Designing a minibinder against Trypanosoma glucosamine 6-phosphate N-acetyltransferase

Our target is glucosamine 6-phosphate N-acetyltransferase from Trypanosoma.

Here is the target sequence: MPFVVRSSQDKGSALFRDAVSIRMRVFVQEQGVPVSIEQDDHNPSDIHFVLYEEDDPQQQQQHQQQRKSYPVGAARLRVVKHCGIHAYDAPVAKVERVCVLKPYRGKQCGVLLMRAVEKYAREKMGVSKLVLHSQTSVKNFYKNLGYYETSGEFIKADILHLTMSNM

And here is the minibinder we start from: RNFISDEEIKELFKLLENIKFKEAYEEIKKLSKDQREELIEYAKSDPWYYPIFEIIFEQIEKEQ

A model of the two together, with the target as the first chain:
Amino acid sequence: MPFVVRSSQDKGSALFRDAVSIRMRVFVQEQGVPVSIEQDDHNPSDIHFVLYEEDDPQQQQQHQQQRKSYPVGAARLRVVKHCGIHAYDAPVAKVERVCVLKPYRGKQCGVLLMRAVEKYAREKMGVSKLVLHSQTSVKNFYKNLGYYETSGEFIKADILHLTMSNM
Amino acid sequence: RNFISDEEIKELFKLLENIKFKEAYEEIKKLSKDQREELIEYAKSDPWYYPIFEIIFEQIEKEQ
Repeated sequence: MPFVVRSSQDKGSALFRDAVSIRMRVFVQEQGVPVSIEQDDHNPSDIHFVLYEEDDPQQQQQHQQQRKSYPVGAARLRVVKHCGIHAYDAPVAKVERVCVLKPYRGKQCGVLLMRAVEKYAREKMGVSKLVLHSQTSVKNFYKNLGYYETSGEFIKADILHLTMSNM
Repeated sequence: RNFISDEEIKELFKLLENIKFKEAYEEIKKLSKDQREELIEYAKSDPWYYPIFEIIFEQIEKEQ
């Protein structure tokens, strides 16, 4: 099944509904993050990304059959001048809420999401420096993508995190 | 035993339609256990609303 990443700033979009639904399943249901902490989409400048698993192309040729795009991963991107205690001379892009549904882990889905976010930041925002707060348990995923640790550990929503950057 | 009204159900569904899950969580916390059971039975056949209500209910139960 082919995968595709789509993005939108529009919080009225089906994409945004898909993104928050995946975040509810991964962060709230699976990880136990309080809904009040997880649901914080108040910034209209945020860009939301969803990784979709697409239907078989042969099935898409049938006009009467509904094409189904199955949302399986999400991420959020915003421009910041600060991340933790770090202040930046120029704006950087912060990646947040990176998640993949459990059955789709180990299938390079996180890589596809991160590459699409990086491309968007570079091409649409003119920003090559990305920063993020990684859960400590998954820091090696980001290290394999060229990110490195820029802080010590800290607790967020009762989970250990650290700040990472690609440059 | 207090039943949940149709108006309360409509208001909760409107919150979910507008992706106001935090607000829905706070309103659902105010319901009794019986009212929450009634709400989930009402939503049970809806493939979008039911999973969201279930997640919210699970979190409320863990907090208690």

Every structure and binding effect that follows is computed rather than measured, and may be mistaken.

Our first candidate, I19T, is predicted to leave the binder about as sticky as before. In a binder loop, Ile19 rests against the target's Phe16, Arg17 and Val20. Threonine lets go of Arg17 but hydrogen-bonds to the target's His42 and the backbone of Asp40, while nearby binder backbone bonds to His42 and Gln39. The polar gains may only offset the lost packing. The starting design remains our template, the best so far.

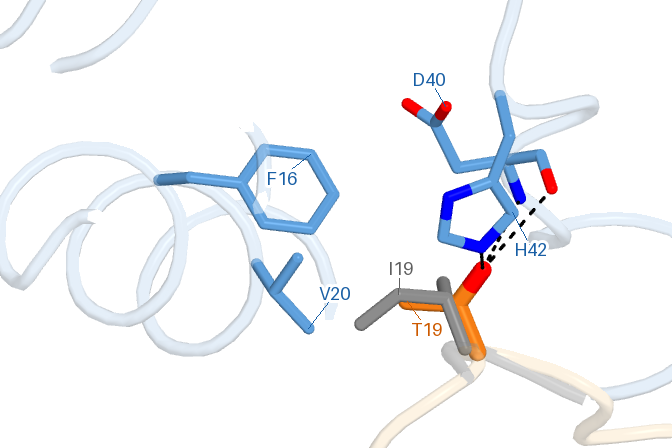
I19T beside the target's Phe16, Val20, Asp40 and His42, with the old side chain in gray, the new in orange and the target's residues in blue. These views use one predicted model apiece and draw its polar contacts as dashes; a bond that most other predictions lack is treated as absent in the text.

In the Q59W variant, the binder's predicted hold is weaker. Gln59, in the binder's fourth helix, hydrogen-bonds to the backbone of the target's Val33 and Val35 and leans on Pro34. With tryptophan, no reliable pose emerges. Presumably a bulky ring cannot stand in for an amide that pairs with exposed backbone, so we keep glutamine.

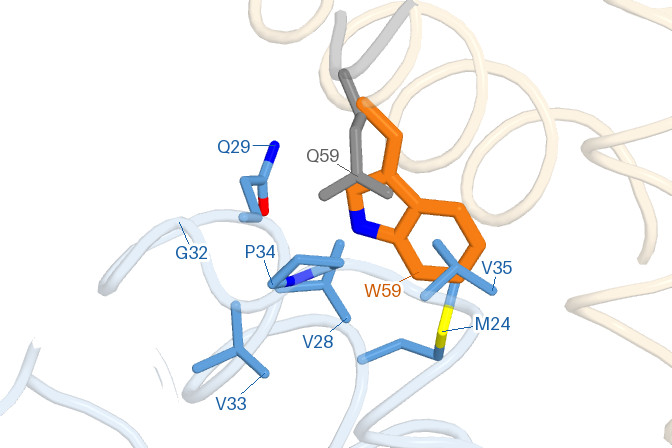
Q59W laid onto the template's pose, near the target's Val33, Pro34 and Val35.

Once E17D is made, the modelled interaction is greatly strengthened. Glu17, in the binder's first helix, only grazes the target's Arg17, whereas aspartate forms a salt bridge with it. The charge is the same, so the shorter side chain probably just positions it better. This becomes the template.

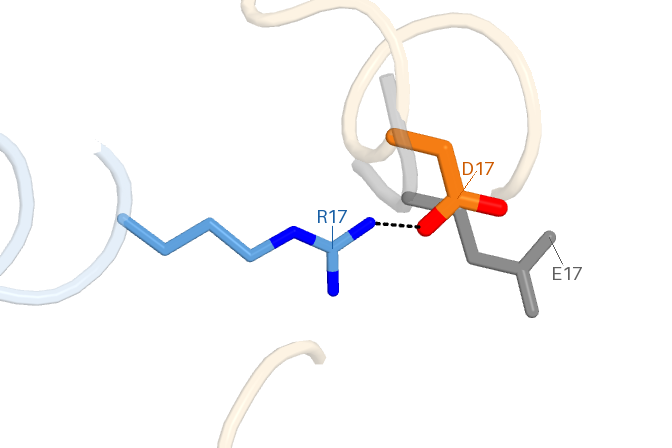
E17D beside the target's Arg17.

Against the target, W48F makes for a far worse binder in the prediction. Trp48, in the binder's fourth helix, lies against the target's Arg17 and Val20, and so does phenylalanine. The partners alone don't explain the drop, though the smaller ring may cover them less fully. Tryptophan stays.

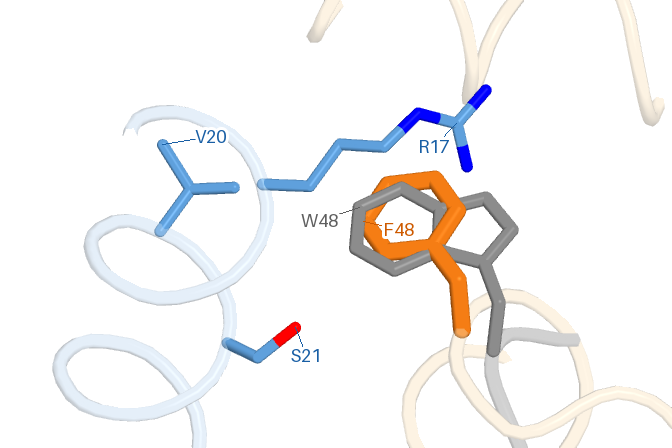
W48F with the target's Arg17, Val20 and Ser21.

F21L is expected to render the binder stickier. In the binder's second helix, Phe21 touches the target's Val20, Met24 and Gln39, and leucine retains Met24 and Gln39. Losing a partner hardly explains a gain, but a smaller, nonaromatic side chain may settle more comfortably here. Leu21 joins Asp17 in the template.

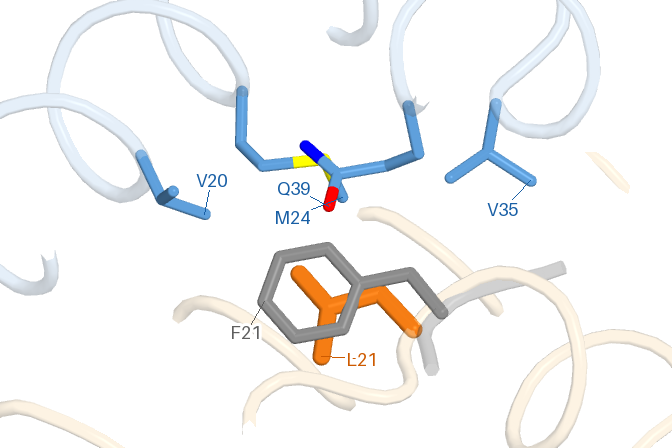
F21L among the target's Val20, Met24, Val35 and Gln39.

When W48F is tried on this updated template, the computed hold is much weaker. This time the binder's phenylalanine keeps the target's Arg17 but loses Val20, which supports the idea that it spans too little of the surface. We stay with Trp48.

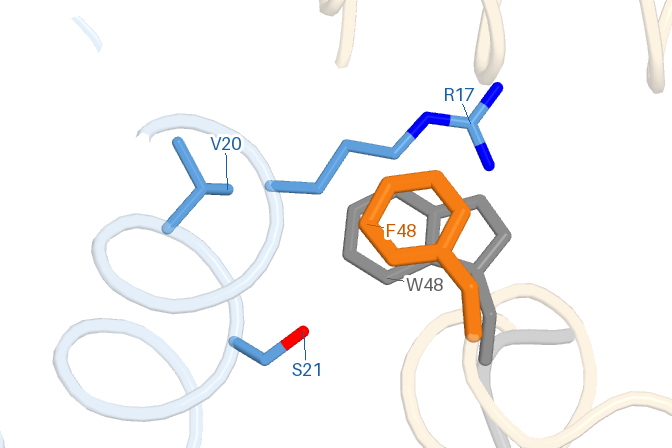
W48F in the Leu21 binder, with the target's Arg17, Val20 and Ser21.

With I55L, the predicted interaction is severely undermined. Ile55, in the binder's fourth helix, nestles among the target's Met24, Arg25, Val28 and Gln29, and the leucine variant has no dependable pose. The two residues are equally large and similarly hydrophobic, so shape is the likely issue: isoleucine branches closer to the backbone. We keep it.

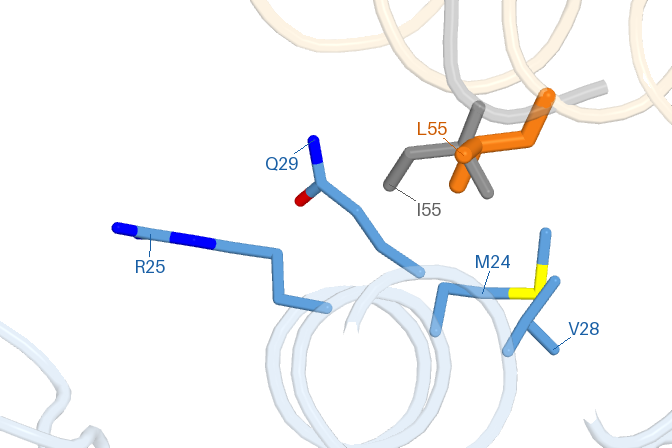
I55L with the target's Met24, Arg25, Val28 and Gln29.

K22A makes for a better binder, as modelled. Lys22, in the binder's second helix, touches the target's Ser36, and alanine does too. The contacts offer no explanation, but there may be a benefit in shedding a long, flexible, charged side chain that has no salt bridge to the target. Ala22 goes into the template.

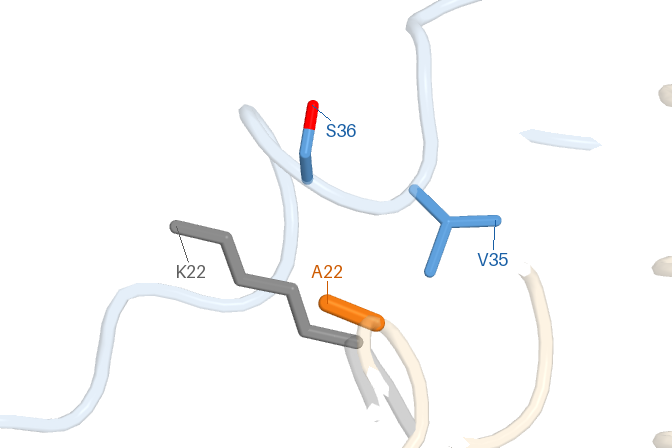
K22A near the target's Val35 and Ser36.

Y49F renders the binder less sticky in the prediction. Neither tyrosine nor phenylalanine at this spot in the binder's fourth helix makes lasting contact with the target. The variant even gains a hydrogen bond from the backbone of its Asp17 to the target's Arg17, so the contacts don't account for the loss. Perhaps the hydroxyl matters within the binder itself. Tyr49 stays.

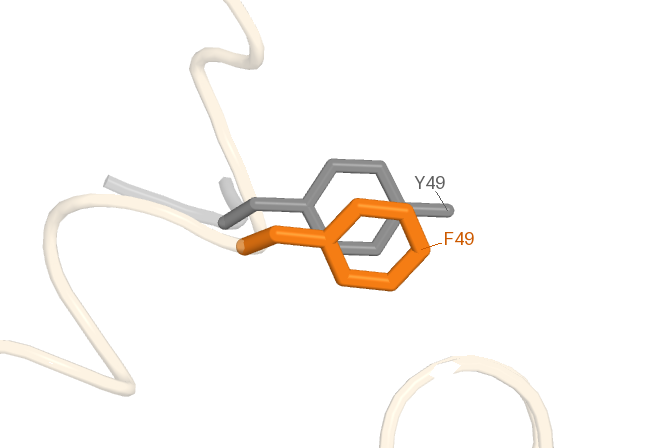
Y49F, with no target residue close enough to show.

In the E58A variant, the expected hold is essentially unchanged. Glu58, in the binder's fourth helix, hydrogen-bonds to the target's Gln29, and alanine gives that up without replacing it. The bond seems to be worth little, perhaps because water serves both partners just as well. With nothing gained, we retain Glu58.

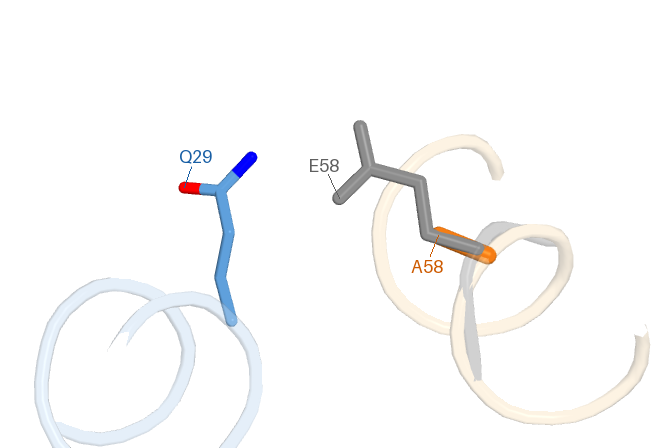
E58A beside the target's Gln29.

Once K20I is made, the computed interaction is badly undermined. Lys20 sits in the binder loop between Ile19 and Leu21, and neither it nor isoleucine steadily touches the target. Direct contacts therefore can't explain this. A branched, hydrophobic residue might disturb the loop that positions those neighbors. We keep lysine.

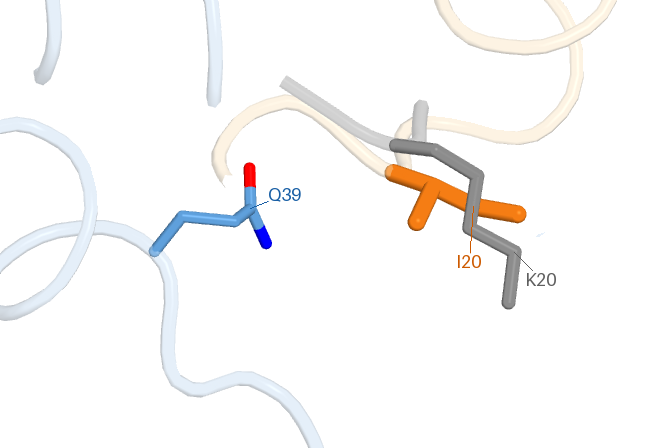
K20I near the target's Gln39.

E27K makes for a binder predicted to be about equal to the template. This position in the binder's second helix has no persistent target contact with either side chain, which is probably why even a charge reversal goes unnoticed. The template keeps Glu27.

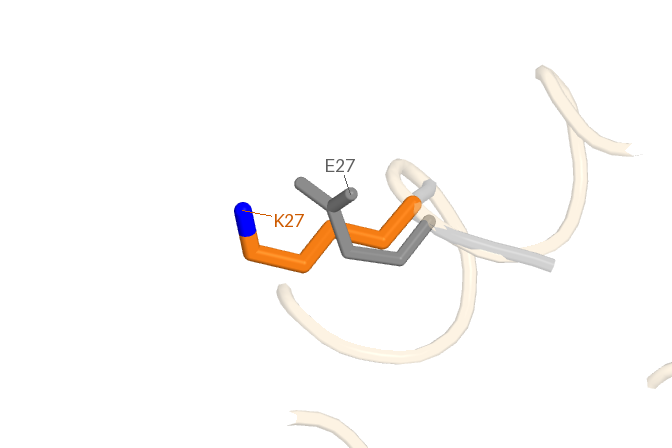
E27K, with no target residue within drawing range.

W48Y is modelled to render the binder far less sticky. In the current template, Trp48 reaches across the target's Arg17, Val20 and Ser21, while tyrosine touches only Arg17. As with phenylalanine, a single ring appears too small, and adding a hydroxyl doesn't make up for it. We leave Trp48 in place.

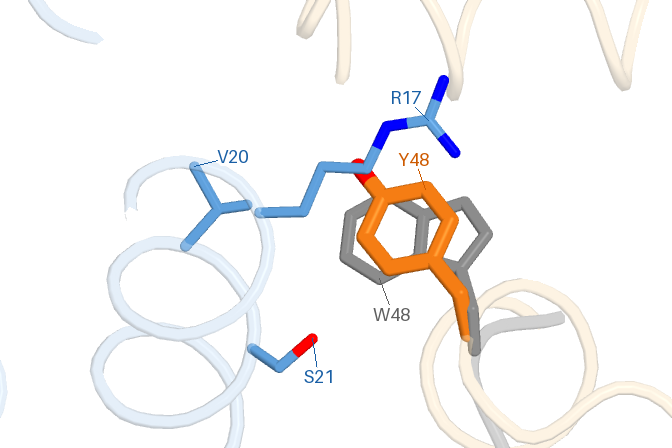
W48Y with the target's Arg17, Val20 and Ser21.

In the I55H variant, the predicted hold is far weaker. Where the binder's Ile55 fits against the target's Met24, Arg25, Val28 and Gln29, histidine yields no trustworthy pose. A flat, polar ring is plausibly a poor match for a site that seems too particular about shape even for leucine. Isoleucine remains.

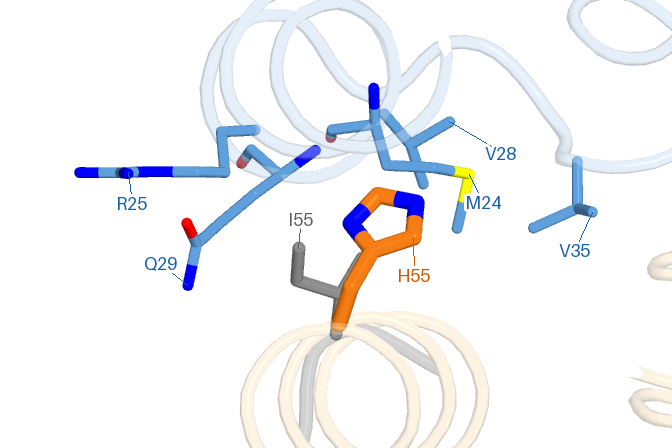
I55H laid onto the template's pose, near the target's Met24, Arg25, Val28 and Gln29.

With A22I, the modelled interaction is preserved at about the template's level. The binder's Ala22 touches the target's Ser36, and isoleucine adds Gln39. Meanwhile, the binder's Gln59 gains packing on the target's Val35 but loses its hydrogen bond to the Val33 backbone. Since a larger residue is tolerated, the earlier gain probably came from removing lysine rather than from smallness itself. We keep alanine.

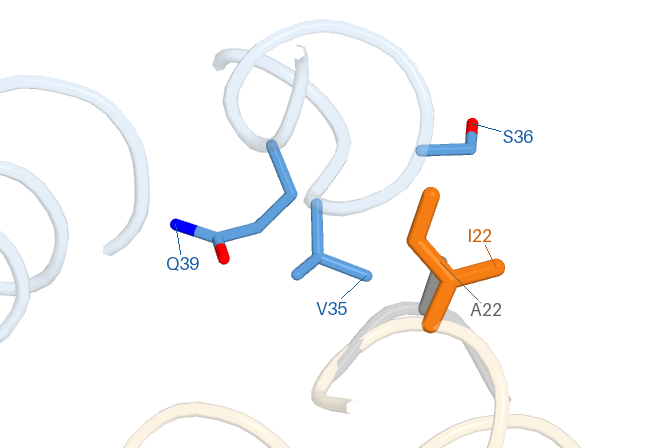
A22I near the target's Val35, Ser36 and Gln39.

W48V makes for a much worse binder in the computation. The binder's tryptophan covers the target's Arg17, Val20 and Ser21, and with valine no convincing pose is found. Hydrophobicity alone is apparently not enough without the broad ring. Trp48 stays.

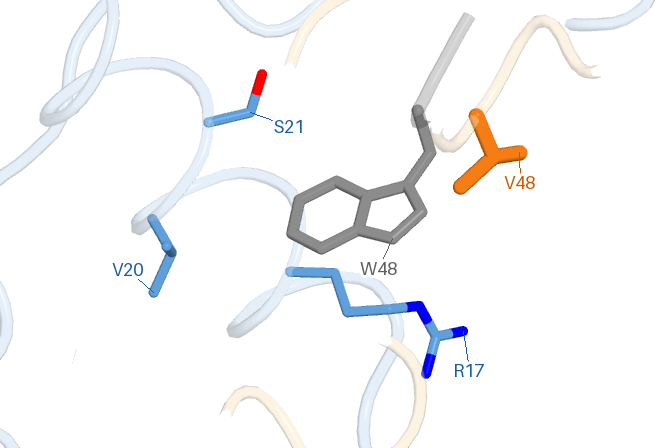
W48V with the target's Arg17, Val20 and Ser21.

D17R is predicted to render the binder less sticky. The binder's Asp17 forms a salt bridge with the target's Arg17, whereas an arginine in its place makes only a hydrogen bond through its backbone. We have swapped an attraction for two positive charges near each other, which likely explains the loss. We keep aspartate.

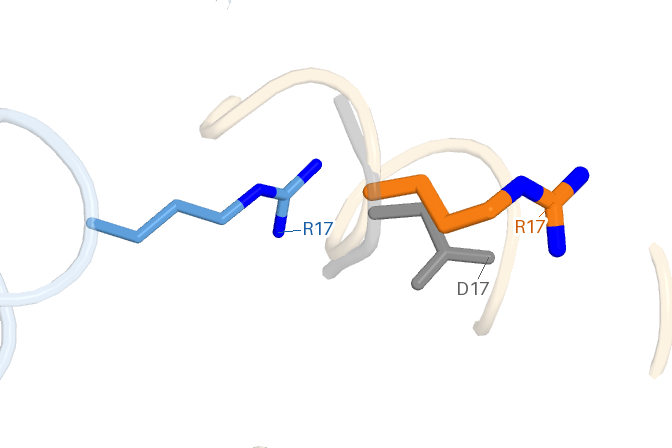
D17R beside the target's Arg17.

The best design overall is therefore E17D+F21L+K22A. Its modelled interface is a confident one, and it is predicted to bind far better than the starting design.

Here is its sequence: RNFISDEEIKELFKLLDNIKLAEAYEEIKKLSKDQREELIEYAKSDPWYYPIFEIIFEQIEKEQ

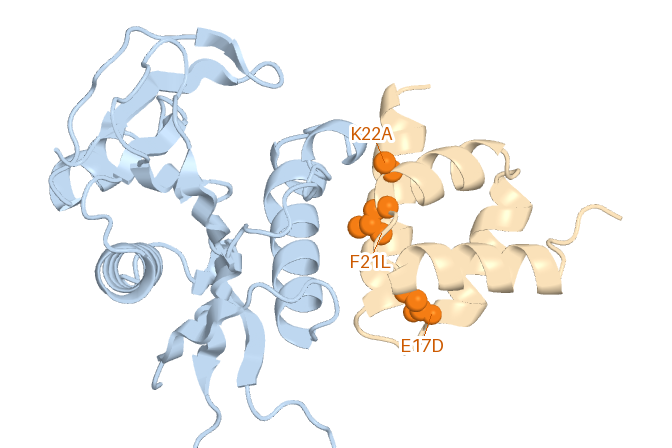
The whole final complex, with the target in pale blue, the binder in pale orange and the side chains that differ from the start as orange spheres.

So what does this target want? The predictions favor a binder that meets the target's Arg17 with a short acidic side chain, Asp17, rather than glutamate or arginine. They favor the broad ring of the binder's Trp48 across the target's Arg17, Val20 and Ser21, and the particular shape of Ile55 against the target's Met24, Arg25, Val28 and Gln29. At binder position 59, they prefer glutamine, which can hydrogen-bond to the target's backbone, over bulky tryptophan.

Around those anchors, the predictions favor leucine over phenylalanine at binder position 21, and alanine or isoleucine over lysine at 22. Position 19 accepts isoleucine or threonine, and the binder's Glu27 and Glu58 appear replaceable. The binder's Tyr25 and Ile52 rest on the target's Val35 and Met24, respectively, but are untested. What the predictions warn against is shrinking Trp48, reshaping Ile55, and assuming that a residue without target contacts is free to change, since the mutations at the binder's Lys20 and Tyr49 both cost predicted binding.